# Mutations in a minibinder against 4-nitrophenylphosphatase

The target was 4-nitrophenylphosphatase from Dikarya.

Target sequence: MTRQAAPQKVTSKEEALQLLEEFDHFLFDCDGVIWLGPDKIPGASEFVELLKEKKKTYAFVTNNSSVSRDTYKKKFEKLGFPDVTKDIIFPSCYAAALILKRDLKIPEGSKVWVLGDEGIEHELKEAGYVPLGGNDEALDEEWDPAHRLLKVDEDVKAVVIGSTKKLNYLRVATTLQYLLHKNRSIPFIGTNIDKTYPGPFGTTLPAGGSFVNYMSFTSSRDFIDVGKPSPLLLDNIIESCLFDRKKTLMFGDTLYTDVKFGNDGKLGGDAGGSLLVLSGGTSQEELDLLDKKDESLVPLYYVESVGRLLELLRN

Starting binder sequence: MRLSAEEIYEMARAYFTPEQFTPALDARLRRLLRDGDEAGARDVLYRLAKREGVYNSFMALIES

Predicted starting complex, target first:
Amino acid sequence: MTRQAAPQKVTSKEEALQLLEEFDHFLFDCDGVIWLGPDKIPGASEFVELLKEKKKTYAFVTNNSSVSRDTYKKKFEKLGFPDVTKDIIFPSCYAAALILKRDLKIPEGSKVWVLGDEGIEHELKEAGYVPLGGNDEALDEEWDPAHRLLKVDEDVKAVVIGSTKKLNYLRVATTLQYLLHKNRSIPFIGTNIDKTYPGPFGTTLPAGGSFVNYMSFTSSRDFIDVGKPSPLLLDNIIESCLFDRKKTLMFGDTLYTDVKFGNDGKLGGDAGGSLLVLSGGTSQEELDLLDKKDESLVPLYYVESVGRLLELLRN
Amino acid sequence: MRLSAEEIYEMARAYFTPEQFTPALDARLRRLLRDGDEAGARDVLYRLAKREGVYNSFMALIES
């Protein structure tokens, strides 16, 4: 008889210490794990300080494509996290730059067409690329079927699409030319898969995933999704941070995005390397109702929060 | 400009389905807002946004 392993709730100091003994590397989702909105999750910065004191290594991952690593570094500092450097912060806009460089082998100095906003442009520049499109005011010009920007720049080597508030027919039309260029052969990267989000006055607003999927539909091309739970993103984090995959634990607050990310990434070896916190998007009730037939969604451990884990360690 | 917990509540109530924004959740939020527990109400609304997969885009609007 084979039984699916149930998630283990961490409830004692011994269990918390065993977790620290089993793992050397700690990968954190941000929102719902170490902060929520502008506010730190209680105990989060202190838990990271404990990891530093115990000579553990750590990194942070988020599917936010609009916020650069420079901006995230300031938030870590404001919220009291110790010595967090840009090298250990992995937002989706940076993930796009990494994947272009390492997996797609796009040479430094190459032009990259952007349908997106400042975070994507910033991280592409930091990686040594030349972003075109994006917030360029030439793309704010009135639609003209003879517009000069409809002629592709032959030196563009990739297209990156994400969230933007500057969407118009000219931006869509020019982006389409690049997606069709060279027989649909240049890379097509999406940094966001969200459909919509709530707006004021009872409105529903389109998210960046609507734009990525619009361009996927119009070009008849699939895109490379660079966010969680993509194993490609996890491979790049492991390489950048020199983590041992078998000794890495993923902290997350969502099953599909975070737990699946760790499980599909084969963190923690055969035993698994995903830990669910209840301080964000997943409740105890949802975890209790989880269909364990999809093993990719089953966390190895769970705990109320990183702050609760810290409390257990200090008692 | 940072939106109030009441403004966020009204946006969420209008956007989410009854299966997502349940009567129990609504009752909890109304108690928190009535009691002036701004932080508590925000916590519940932010967790809802995370659960329902709209957090990153919604937070950018709320905290802008």

All structures and changes in binding were computed, not measured.

## Binder helix 1 and the adjoining loop

The first mutant changed F to D at position 16, and predicted engagement of the target waned. The binder's loop residue F16 had rested against target P198, whereas the mutant had no reliable pose. A carboxylate is plausibly a poor substitute for a ring beside proline.

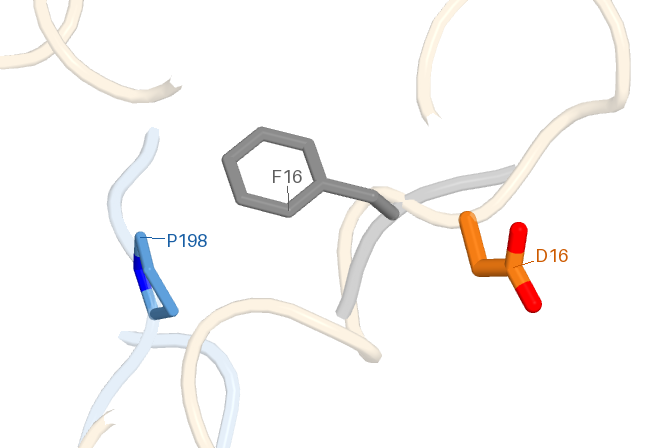
F to D at position 16 near target P198, with the old side chain gray, the new one orange and target residues blue. These views use one predicted model apiece and draw its polar contacts as dashes; only those that persist from model to model count as bonds in the text.

Changing Y to H at position 15, in helix 1, was predicted to make little difference to binding. Histidine retained the tyrosine's packing against target T196, Y197, P198 and T204, and hydrogen-bonded to T204 instead of T196. A smaller polar ring apparently sufficed.

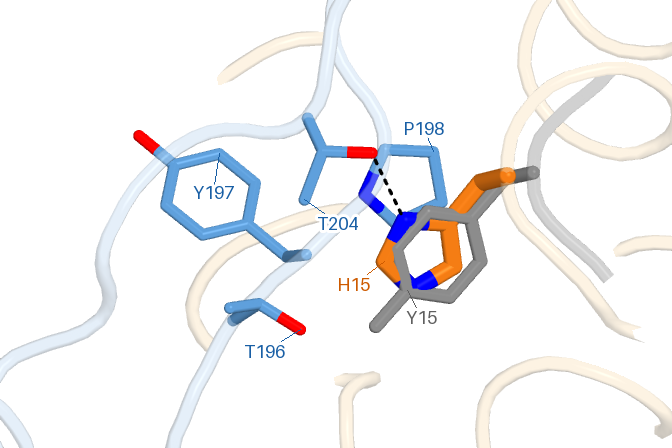
Y to H at position 15, with target T196, Y197, P198 and T204.

## Binder helices 3 and 4

The mutation of N to Q at position 56, in helix 4, spared predicted affinity. Asparagine had only packed against target N64. The longer amide also reached target N63 and hydrogen-bonded to D31 and N64, without evident benefit.

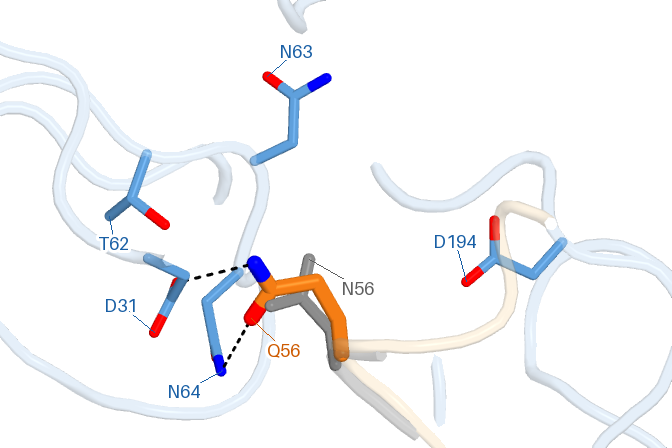
N to Q at position 56, with target D31, N63 and N64.

Changing R to K at position 51, in helix 3, together with L to A at position 61, in helix 4, left predicted binding about as it was. Lysine kept the contacts with target G281 and E286 and formed a salt bridge to the latter, while alanine still touched target Y197. Binder Y46 and S57 gained contacts, but V54 lost its packing on target Y197 and P198, so gains and losses may have cancelled.

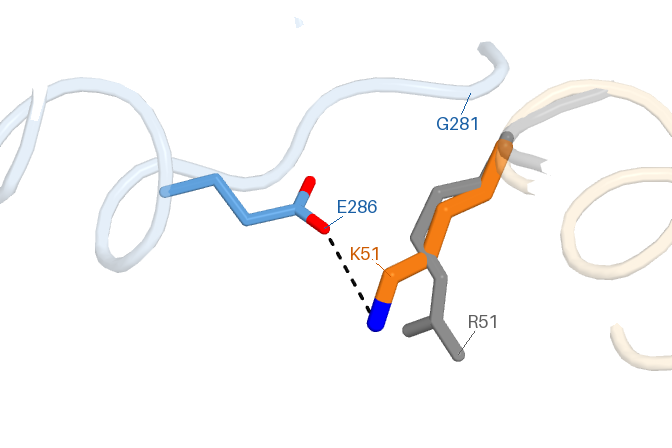
R to K at position 51, with target G281 and E286.

The binder with E to I at position 63, in helix 4, matched the incumbent in predicted binding. Glutamate had grazed target P38, and isoleucine lay against G37 instead, suggesting a tolerant, peripheral position.

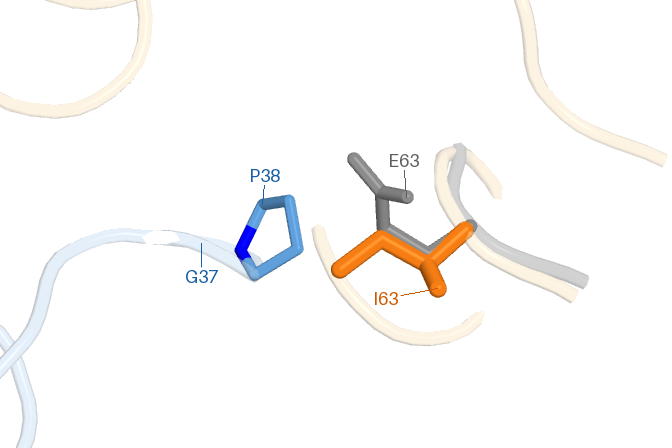
E to I at position 63, with target G37 and P38.

With Y to D at position 55 and L to Y at position 61, predicted engagement weakened and the pose became uncertain. Binder Y55, in helix 4, had packed against target D31 and L36 and hydrogen-bonded to D31 and the G37 backbone. Aspartate could be repelled by D31, although the larger residue at 61 may also have contributed.

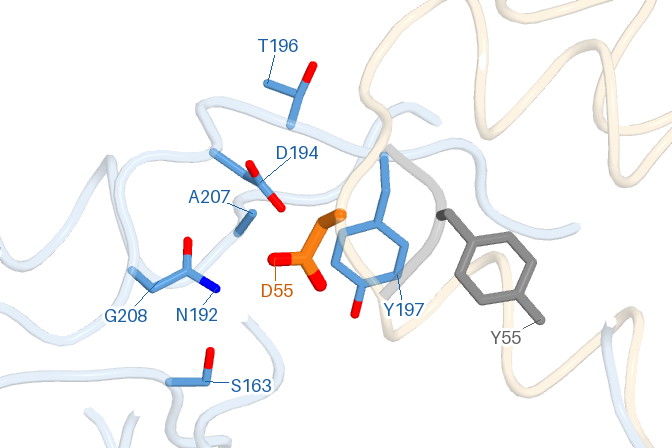
Y to D at position 55, overlaid on the earlier pose, with target residues including D194, T196 and Y197.

Changing F to Q at position 58, in helix 4, was predicted to impair binding severely. The phenyl ring had packed against target Y197 and P198, a surface suited to nonpolar partners. With the amide, no dependable pose emerged.

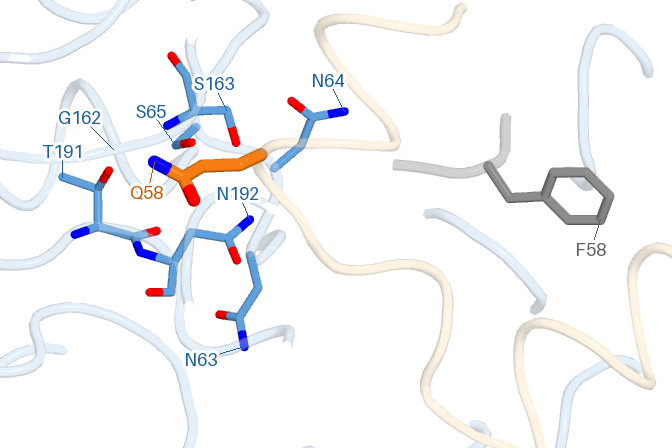
F to Q at position 58, overlaid on the earlier pose, with target residues including N63, N64 and N192.

The paired mutations K to I at position 50 and L to A at position 61 preserved predicted affinity. Binder K50, in helix 3, had formed salt bridges with target D29 and D253 and a hydrogen bond to the D31 backbone. Isoleucine kept only the packing against target D31 and G281, while A61 still touched Y197. The salt bridges thus appeared dispensable here, perhaps offset by new contacts from binder D43, Y46 and S57.

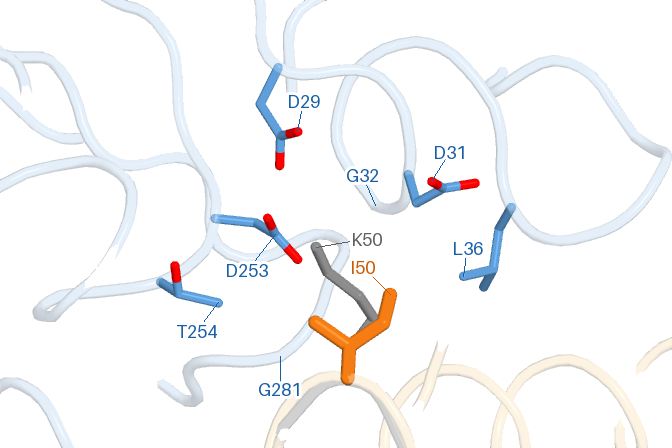
K to I at position 50, with target D29, D31, D253 and G281.

What F to N at position 58 did to predicted binding was weaken it greatly. As with glutamine, no credible pose remained, reinforcing the inference that a polar amide could not replace the ring against target Y197 and P198.

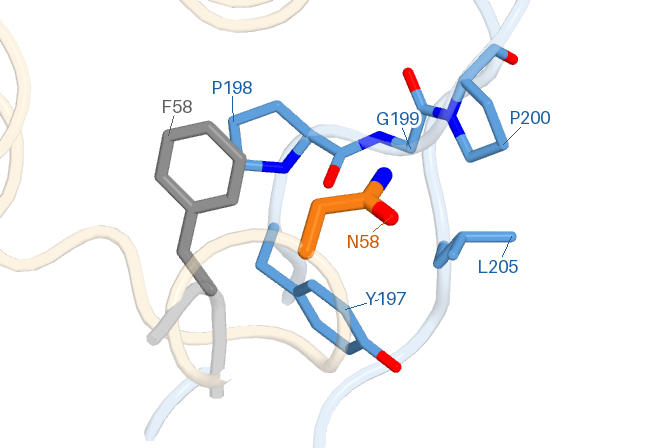
F to N at position 58, overlaid on the earlier pose, with target residues including Y197 and P198.

## Contacts around target Y197 and L36

The binder with Y to F at position 15 and E to A at position 63 fell far below the incumbent in predicted binding and lacked a reliable pose. Phenylalanine removed the hydroxyl that had bonded to target T196. Since position 63 had tolerated isoleucine, position 15 was the likelier cause, though neither mutation was tested alone.

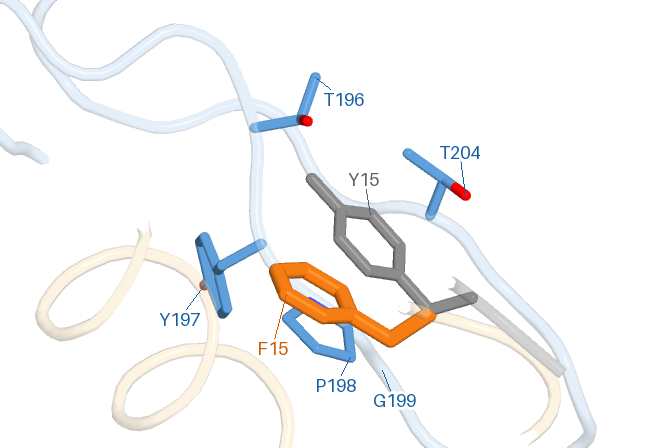
Y to F at position 15, overlaid on the earlier pose, with target T196, Y197, P198 and T204.

With Y to Q at position 15 and Y to R at position 55, predicted engagement dropped sharply, and the binder could not be placed with confidence. Flexible side chains had replaced the rings facing target Y197 and L36, respectively. Either loss could have been responsible.

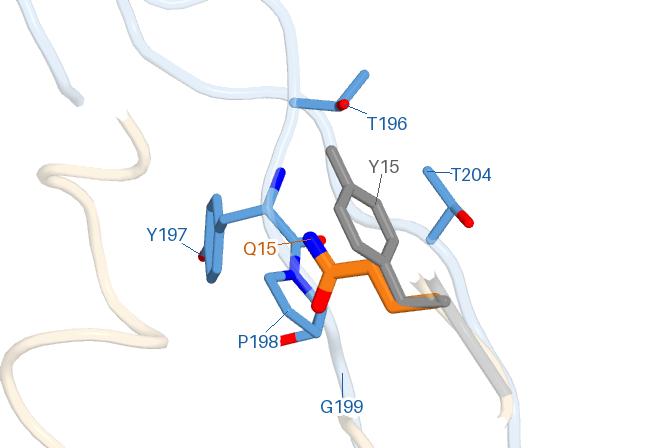
Y to Q at position 15, overlaid on the earlier pose, with target T196, Y197, P198 and T204.

Changing V to K at position 54, in helix 4, was predicted to impair binding. Valine had sat against target Y197 and P198, and the mutant's pose was uncertain. A long, charged side chain may have fitted poorly against these rings.

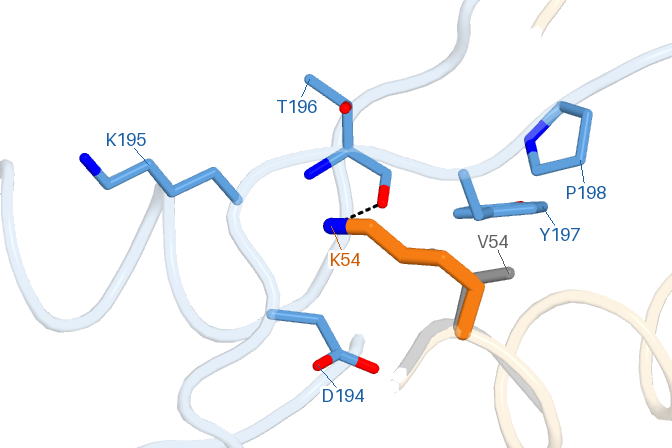
V to K at position 54, with target residues including K195, Y197 and P198.

The mutation of D to H at position 43, in helix 3, boosted predicted affinity, and this mutant became the incumbent. Aspartate had only brushed target L36. Histidine packed against target L36 and D39 and hydrogen-bonded to D39, while binder Y46 gained contact with target P38. Better packing and the removal of a negative charge near D39 may both have helped.

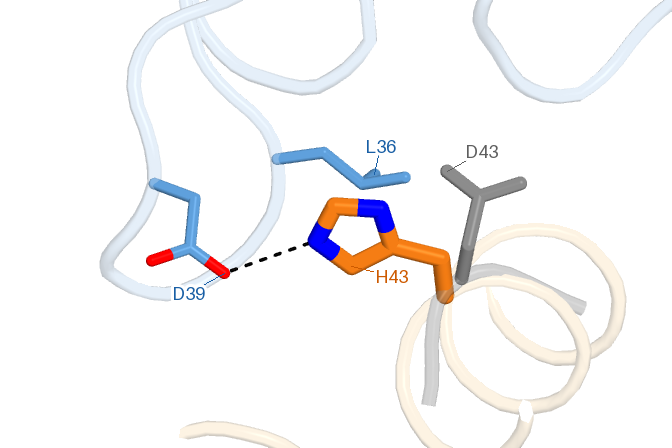
D to H at position 43, with target L36 and D39.

On this new background, changing Y to Q at position 55 weakened predicted binding. Glutamine made no persistent target contact, forfeiting the tyrosine's interactions with target D31, L36 and G37. Binder H43 also lost target D39, and gains at binder Y15, N56 and F58 apparently did not compensate.

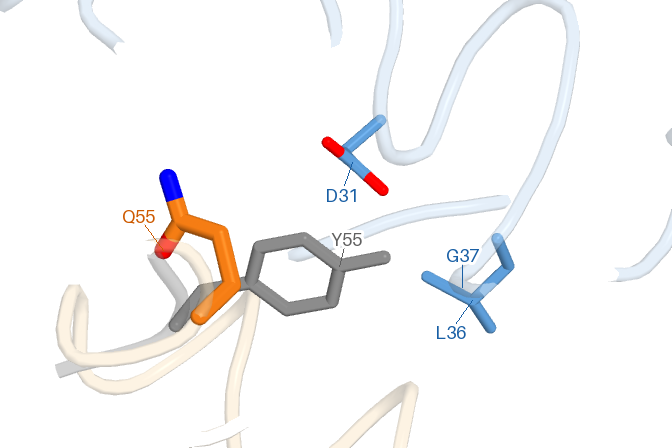
Y to Q at position 55, with target D31, L36 and G37.

The binder with Y to H at position 55 was predicted to underperform the incumbent. Histidine still packed against target D31 but lost the hydrogen bonds and the L36 contact, and binder H43 again lost target D39. Tyrosine's reach and hydroxyl therefore seemed to matter beyond simply supplying a ring.

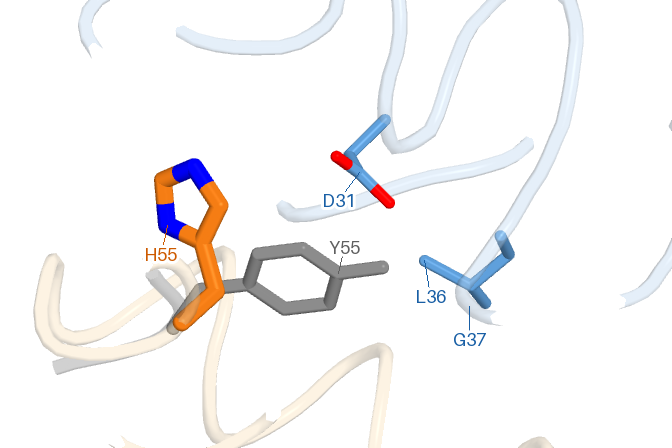
Y to H at position 55, with target D31, L36 and G37.

With Y to W at position 15, predicted engagement fell steeply. Tryptophan packed against target Y197, P198 and T204 and hydrogen-bonded to T204, but lost T196 entirely. The tolerated histidine had also switched its bond to T204 while still packing on T196, so the lost packing or the indole's bulk was the likelier problem.

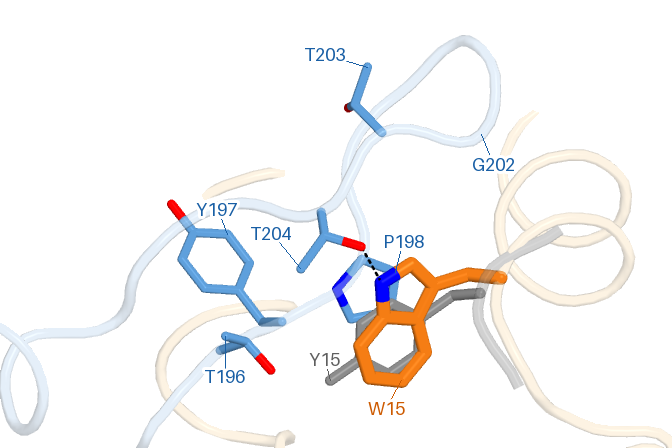
Y to W at position 15, with target T196, Y197, P198 and T204.

Changing L to F at position 3, in the N-terminal loop, together with A to L at position 12, in helix 1, was predicted to improve binding greatly, and this mutant became the incumbent. Neither original residue had touched the target consistently. Binder L12 now packed against target P198, F3 grazed target P200, and Y15 gained a hydrogen bond to the target's T196 backbone. Meanwhile, binder F16 lost target P198 and H43 lost target D39, so neither contact appeared essential. Added nonpolar packing around the prolines may explain the gain, but the two mutations were not separated.

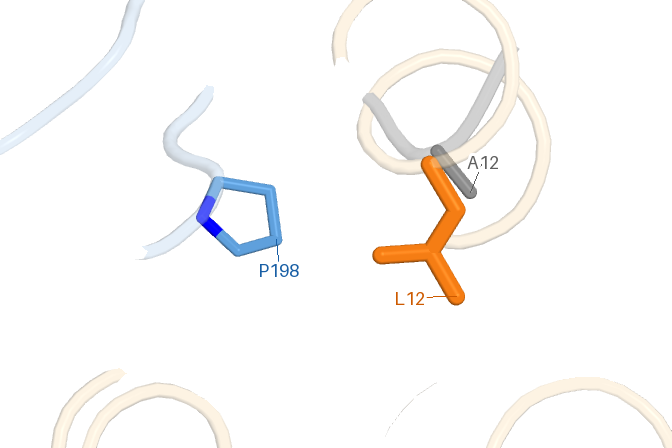
A to L at position 12, with target P198.

## The interface as a whole

The best design carried L to F at position 3, A to L at position 12 and D to H at position 43. Its predicted binding far exceeded that of the starting binder, and its interface was modelled with confidence.

Final binder sequence: MRFSAEEIYEMLRAYFTPEQFTPALDARLRRLLRDGDEAGARHVLYRLAKREGVYNSFMALIES

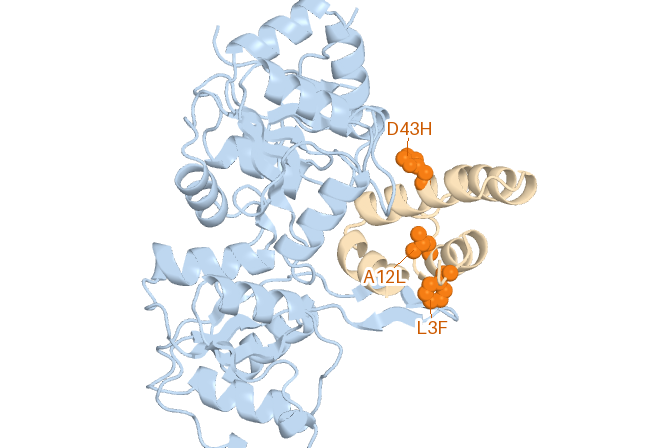
The final complex, with the target pale blue, the binder pale orange and side chains that differ from the start as orange spheres.

The predictions favored nonpolar packing over target Y197 to P200, supplied by binder M11, L12, V54 and F58, with L12 introduced alongside F3. At binder position 15, they favored a modestly sized ring able to hydrogen-bond while packing on target T196, either tyrosine or histidine. Around target D31, L36 and G37, they favored tyrosine at binder position 55, and histidine over aspartate at 43.

Binder positions 50, 51, 56, 61 and 63 tolerated the particular substitutions described as neutral above, and extra polar contacts did not reliably improve predicted binding. The predictions argued against tryptophan at 15, aspartate at 16, lysine at 54, glutamine or histidine at 55, and amides at 58.